# Design review of a nanobody against an Enterococcus MGA HTH domain protein

The target was the M protein trans-acting positive regulator (MGA) HTH domain-containing protein from Enterococcus.

Target sequence, possibly a single domain: MKGGEKRFLLFKNLKKMTKEPSILEKSSERQIKLALILGMSDSDCDTLAQQLNITKKTLLSDVVFFNHTYSPIAINIDQYQITSLNIPSDQNLEDLIKQILNHSTNIQILKHIFIE

Starting nanobody, numbered sequentially rather than by an antibody scheme: QVQLQESGGGLVQAGGSLRLSCAASGRTSSIFLTGWYRQAPGKEREFVATILIVGITYYADSVKGRFTISRDNAKNTVYLQMNSLKPEDTAVYYCAAARLRERLDPRRVSELDYWGQGTQVTVSS

Structure prediction before any mutation:
Amino acid sequence: MKGGEKRFLLFKNLKKMTKEPSILEKSSERQIKLALILGMSDSDCDTLAQQLNITKKTLLSDVVFFNHTYSPIAINIDQYQITSLNIPSDQNLEDLIKQILNHSTNIQILKHIFIE
Amino acid sequence: QVQLQESGGGLVQAGGSLRLSCAASGRTSSIFLTGWYRQAPGKEREFVATILIVGITYYADSVKGRFTISRDNAKNTVYLQMNSLKPEDTAVYYCAAARLRERLDPRRVSELDYWGQGTQVTVSS
């Protein structure tokens, strides 16, 4: 039951992100989208930039910030711009999403909604 | 315990348009993605399009530029706008959904958790 409530609250917050994107900082929203896309499958810089409606310059800046902030979780870009997400075996995608949400300034205001 | 109900199928002439709807009910809070899949007679079910709860979309190459998937969060409903329809688009169209998990590939039919009953789309020449 408690595990189910935490998972339900996580999904509820993700749904609010899609309904009210102004609740999150733009960089935090992109961080969540990056994590979800790459958690599903590897990608490439051109595809990611297009999906996120940003420049490749902005994407690379986001990756640098991501890797600094959530180490040892990291986004890797190889010489062919193939992009992947590496999560250490003691963590998972849900742990990463929680770290991103906890880092967001705007989400601190919504902590009581997250508990729902 | 998610139920998906498709609507909007029918008969249309080549070059025409249809909009399919997929209404979700039940434990919908766990749905991470919703997509459309189709099965022509004698063929395997194939991926058409998917949309994540965060709004990111994916399309099969055969429908890019002609089909648009969208979501109405307030109604728990996903739409497939199908334009420039061709006889090759004739199929039963299924709505399907999945919960979040690592390495979930919506292009793989076997990875979907919930399925609708299907709606027939027939495109005449």

All structures and effects described here are computed predictions, not measurements, and real binding may differ.

## CDR3 and the target around G39

The first mutant combined F32L in the binder's CDR1 with E102W in CDR3. Our calculations indicated that the pair strongly favored complex formation relative to the starting design. E102 had rested against target L93 and hydrogen-bonded to its backbone, whereas W102 lay against target G39, L85 and I87, a nonpolar patch suited to a broad indole ring. F32 had contacted target L36 and M40, but L32 found no consistent partner in this model. Elsewhere, binder Y58 gained a hydrogen bond to target Q51, and binder R103 came against target S41.

The tryptophan is the more obvious explanation, although the substitutions were not tested separately. Both were carried forward, and this mutant became the incumbent, the best design so far.

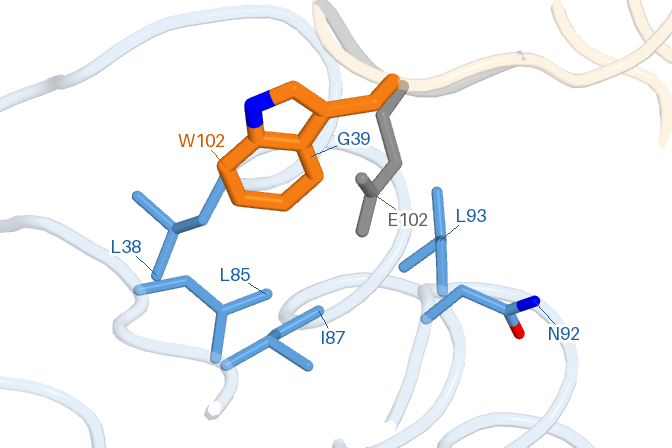
Binder E102W beside target L38, G39, L85, I87, N92 and L93, with the old side chain in gray, the new one in orange and target residues in blue. The close-ups each come from a single predicted structure, whose polar contacts are dashed; the discussion ignores those that don't recur across predictions.

The D105N variant, also in CDR3, was predicted to bind more strongly than the incumbent and replaced it. Neither side chain made a lasting contact with the target, and binder I56 lost its contact with target Q51, so the contacts did not explain the gain. Removing a negative charge while keeping a similar shape may have helped the loop's conformation or electrostatics.

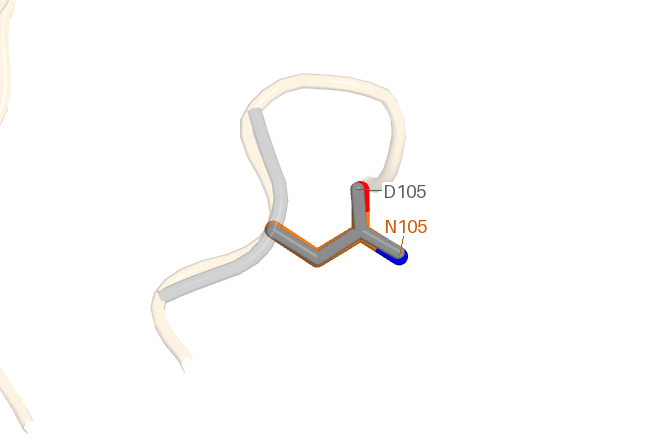
Binder D105N, with no target residue close enough to be drawn.

## The CDR loops and the target from F11 to T18

S30M in the binder's CDR1 was computed to be on par with the incumbent and was not kept. Serine and methionine both lay against target F11. The longer, more hydrophobic side chain reached no new partner, which may be why it added nothing.

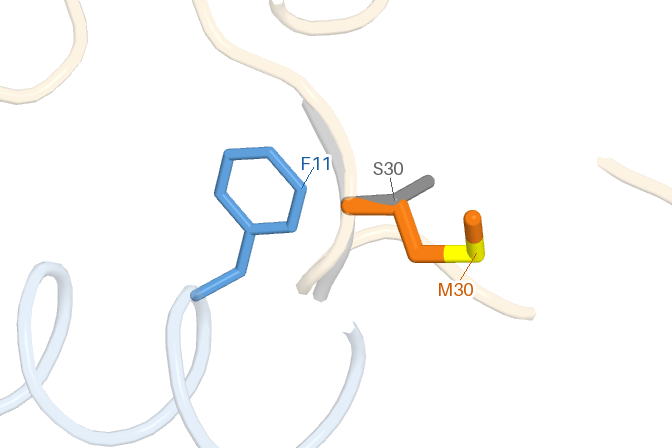
Binder S30M beside target F11.

With I53V in CDR2, the binder was expected to grip the target about as well as before, and the incumbent stood. I53 had leaned on target K15, while valine, one carbon smaller, only grazed target L14 and T18. The contact with K15 therefore seemed to contribute little.

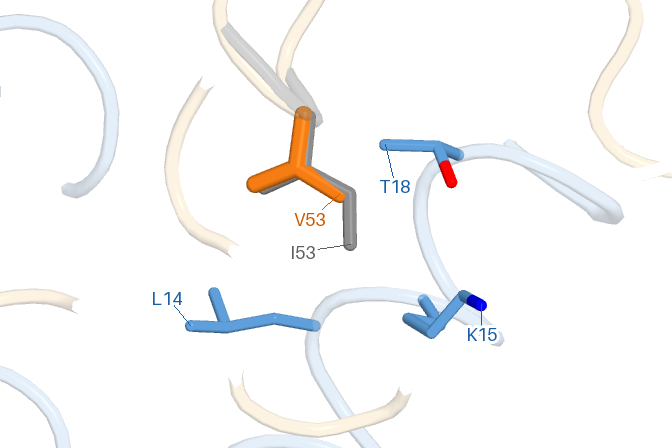
Binder I53V near target L14, K15 and T18.

## CDR2, CDR3 and the target from K33 to Q51

Modeling suggested that, upon L112M in CDR3, the binder lost affinity, so leucine stayed. Neither residue engaged the target steadily, but binder Y58 gave up its hydrogen bond to target Q51 and gained contact with target M40. Exchanging a branched side chain for a flexible one may have changed how the loop was supported, with an indirect cost at the interface.

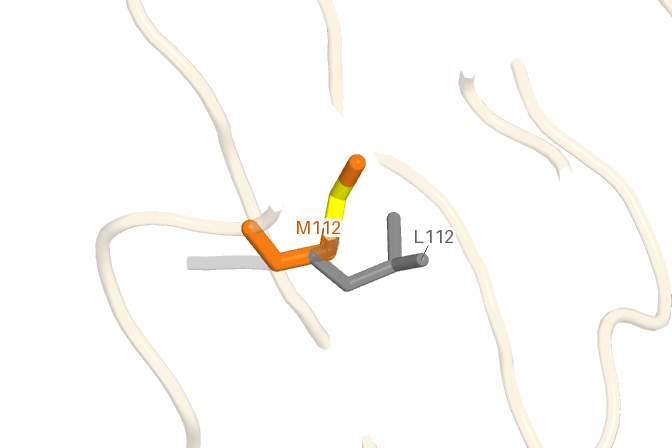
Binder L112M, with no target residue within drawing range.

Our calculations indicated that I56D in CDR2 strongly disfavored complex formation, and it was rejected. I56 had sat against K33 and I37 on a target helix, where the lysine's hydrocarbon stem and the isoleucine offer a nonpolar surface. The mutant could not be placed reliably on the target, so its contacts are unknown. A plausible inference is that burying a carboxylate there cost more than any attraction to the lysine could repay.

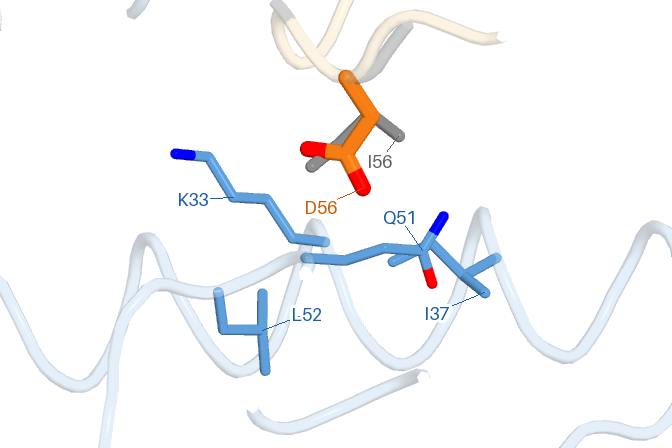
Binder I56D, with the variant laid onto the earlier design's pose, near target K33, I37, Q51 and L52.

The variant combining I53P in CDR2 with L104W in CDR3 was predicted to bind more weakly than the incumbent and was dropped. The binder shifted on the target, and position 53 exchanged target K15 for L36 and I113. L104 had only brushed target M40, whereas W104 packed against it and hydrogen-bonded to the backbone of target L36.

Binder L52 and L100 also gained contact with target L36, and binder V54 with target I32. However, binder S30, L32 and L52 parted from target F11, L36 and M40, respectively. The new contacts apparently did not offset the rearrangement, which could have come from the rigid proline, the bulky tryptophan or both.

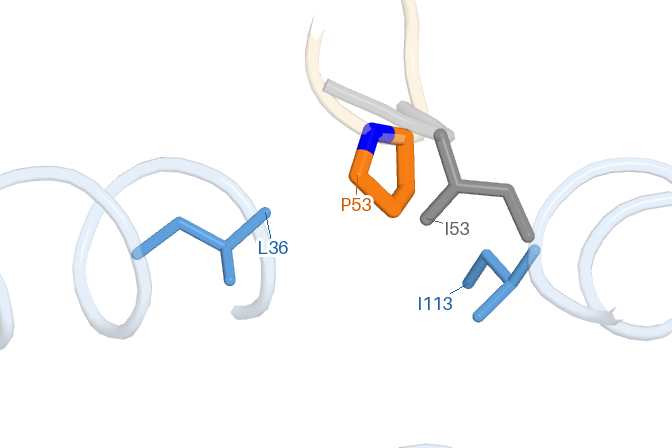
Binder I53P, with the old binder laid onto the new pose, near target L36 and I113.

R103P in CDR3 gave what was computed to be a far poorer binder, and arginine was retained. R103 had formed a salt bridge with target D42, lain against S41, hydrogen-bonded to the backbone of L38 and made a main-chain hydrogen bond with G39. The mutant yielded no trustworthy arrangement of the complex. Proline has no charge or backbone NH and restricts the chain's geometry, so it probably could not sustain this network.

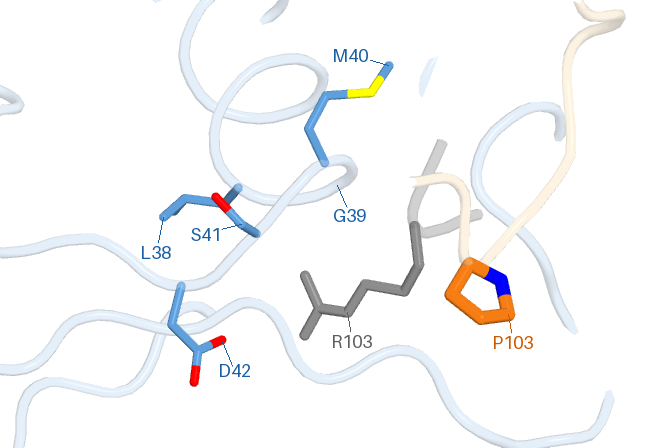
Binder R103P beside target L38, G39, M40, S41 and D42.

With P106Y in CDR3, the binder was predicted to grip the target better, and this mutant became the incumbent. The tyrosine itself only skimmed target M40, against which the proline had packed. The pose shifted, however, bringing binder I56 onto target Q51 and binder Y58 onto target M40, while binder S30 left target F11. The benefit may thus have been indirect, with the loss of proline's constraint letting CDR2 settle more closely.

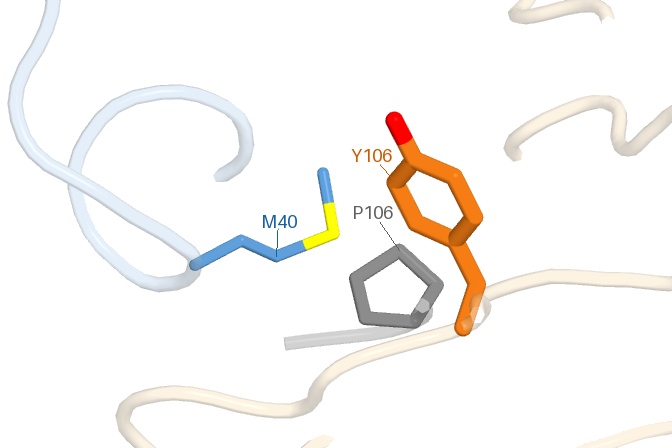
Binder P106Y beside target M40.

## CDR1, CDR2 and the target around L36 and I113

Modeling suggested that, upon I53V in this new background, the binder retained its affinity, and the incumbent was unchanged. I53 now rested on target I113, while valine made only a glancing contact with target L36. Shortening this side chain had been neutral in two different poses, suggesting that its packing mattered little.

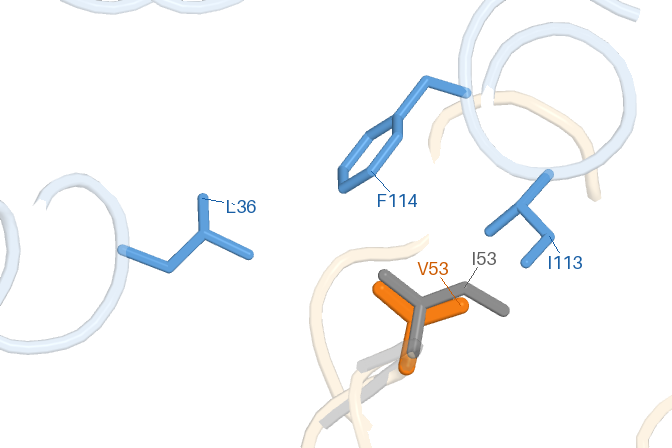
Binder I53V near target L36, I113 and F114.

Our calculations indicated that R27H in CDR1 was neutral toward complex formation, and it was not adopted. Neither arginine nor histidine held a stable contact with the target. The positive charge at this position appeared dispensable.

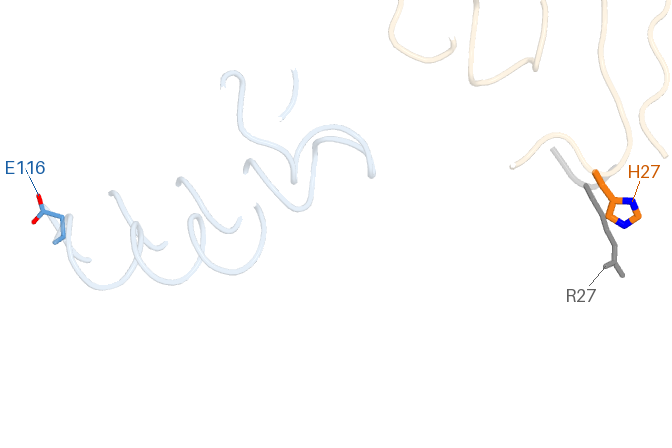
Binder R27H near target E116.

The L33Y variant, also in CDR1, was expected to bind more weakly than the incumbent and was set aside. L33 had lightly touched target M40, and the tyrosine had no regular partner. Its neighbor, binder L32, moved from target L36 to L14, while binder I53 and framework N73 picked up target K15 and K19, respectively. The larger ring may have disturbed the seating of the loops without adding a contact of its own.

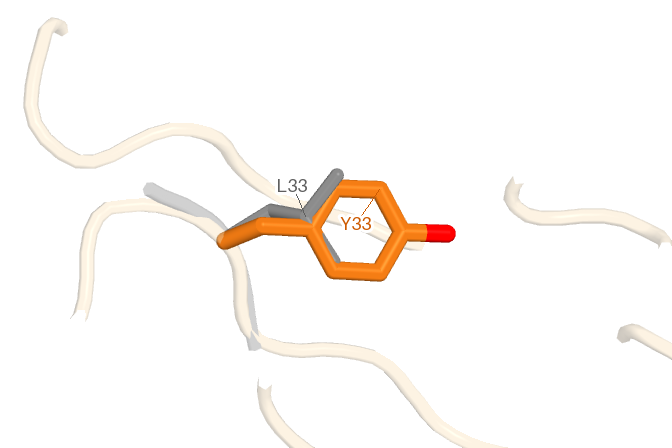
Binder L33Y, with the old binder laid onto the new pose and no target residue near enough to be drawn.

S29A in CDR1 together with I53Q in CDR2 was modeled as on par with the incumbent, and neither was kept. S29 had been at the fringe of target I113 and E116, and I53 had lain on target I113. Neither replacement engaged the target consistently. Unless their effects canceled, both original side chains were minor contributors, in line with the valine results at position 53.

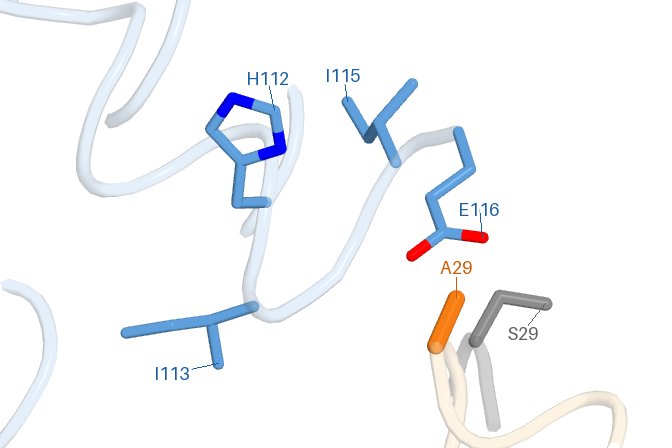
Binder S29A near target H112, I113, I115 and E116.

## Aromatic side chains at target M40, Q51 and I87

With the reversion L32F in CDR1 and Y58N in CDR2, the binder was predicted to grip the target far worse, and the incumbent stood. Y58 had packed against target M40 and hydrogen-bonded to target Q51, whereas the shorter asparagine scarcely reached Q51. L32 had contacted target L36 and M40; in a shifted pose, F32 met target F11, L14 and L36.

Binder S29, I53 and N73 regained their starting contacts with target F8, L14 and K19, respectively, suggesting a drift toward the original pose. Loss of the tyrosine's ring and reach is a plausible cause, but its effect could not be separated from that of the phenylalanine.

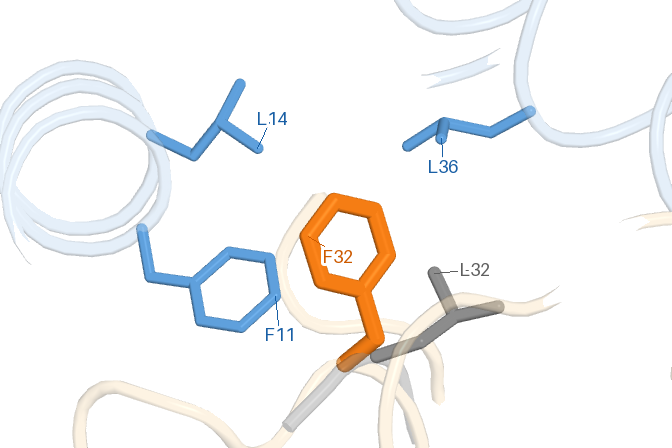
Binder L32F, with the old binder laid onto the new pose, near target F11, L14 and L36.

Modeling suggested that, upon I31Y in CDR1 and W102V in CDR3, the binder lost much of its affinity, and the pair was rejected. I31 had only grazed target I113, while Y31 lay against target E94, I97 and K98. W102 had covered target G39, L85 and I87, but valine made just marginal contact with G39, I87 and L93. As the pose moved, binder I56 left target Q51 and binder R103 lost its hydrogen bond to the backbone of target L38. Valine was probably too small for the patch, although the new tyrosine may also have displaced the binder.

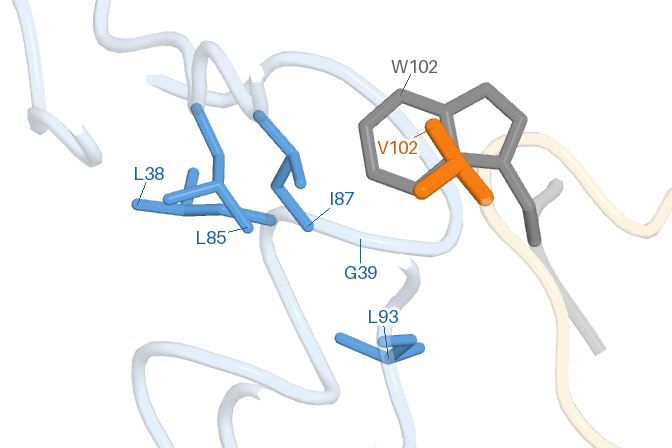
Binder W102V near target L38, G39, L85, I87 and L93.

Our calculations indicated that W102F alone disfavored complex formation, so tryptophan stayed. Phenylalanine kept target G39 and I87 but did not reach L85, and binder I56 lost contact with target K33. This mutant isolated position 102 and suggested that an aromatic ring was not sufficient: the larger indole was apparently needed to span the patch.

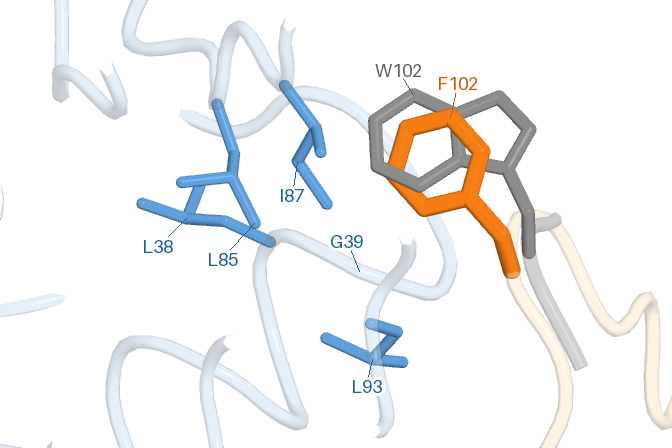
Binder W102F near target L38, G39, L85, I87 and L93.

## The interface as a whole

The best design carried F32L, E102W, D105N and P106Y. It was predicted to bind far better than the starting nanobody, and its interface was modeled with confidence.

Final sequence: QVQLQESGGGLVQAGGSLRLSCAASGRTSSILLTGWYRQAPGKEREFVATILIVGITYYADSVKGRFTISRDNAKNTVYLQMNSLKPEDTAVYYCAAARLRWRLNYRRVSELDYWGQGTQVTVSS

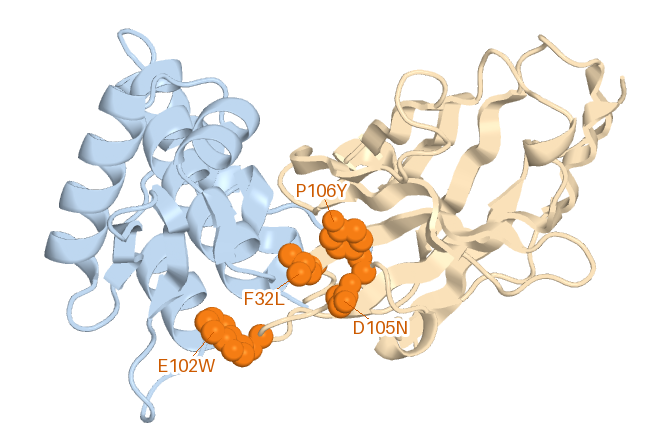
The whole final complex, with the target in pale blue, the binder in pale orange and the side chains that differ from the start as orange spheres.

The predictions favor a binder anchored by two adjacent CDR3 residues. Position 102 suits a large aromatic side chain, tryptophan over phenylalanine, spanning target G39, L85 and I87. Position 103 suits an arginine that pairs with target D42 and hydrogen-bonds to the target backbone at L38 and G39.

In CDR2, they favor a hydrophobic residue at 56 against target K33 and I37 and, less certainly, a tyrosine at 58 bridging target M40 and Q51. Binder L32, L52 and V54 supplied nonpolar cover around target L36 and M40, binder L100 lay on target L93, E94 and F114, and binder S30 shared a backbone hydrogen bond with target I113. The individual worth of these contacts was not established. Asparagine at binder position 105 and tyrosine at 106 were preferred despite little direct contact.

The substitutions tried at binder positions 27, 29 and 30, and valine or glutamine at 53, made little predicted difference. The models argue against aspartate at 56, proline at 103, a smaller residue at 102, tyrosine at 33 and methionine at 112, as well as the pairs I53P with L104W and L32F with Y58N.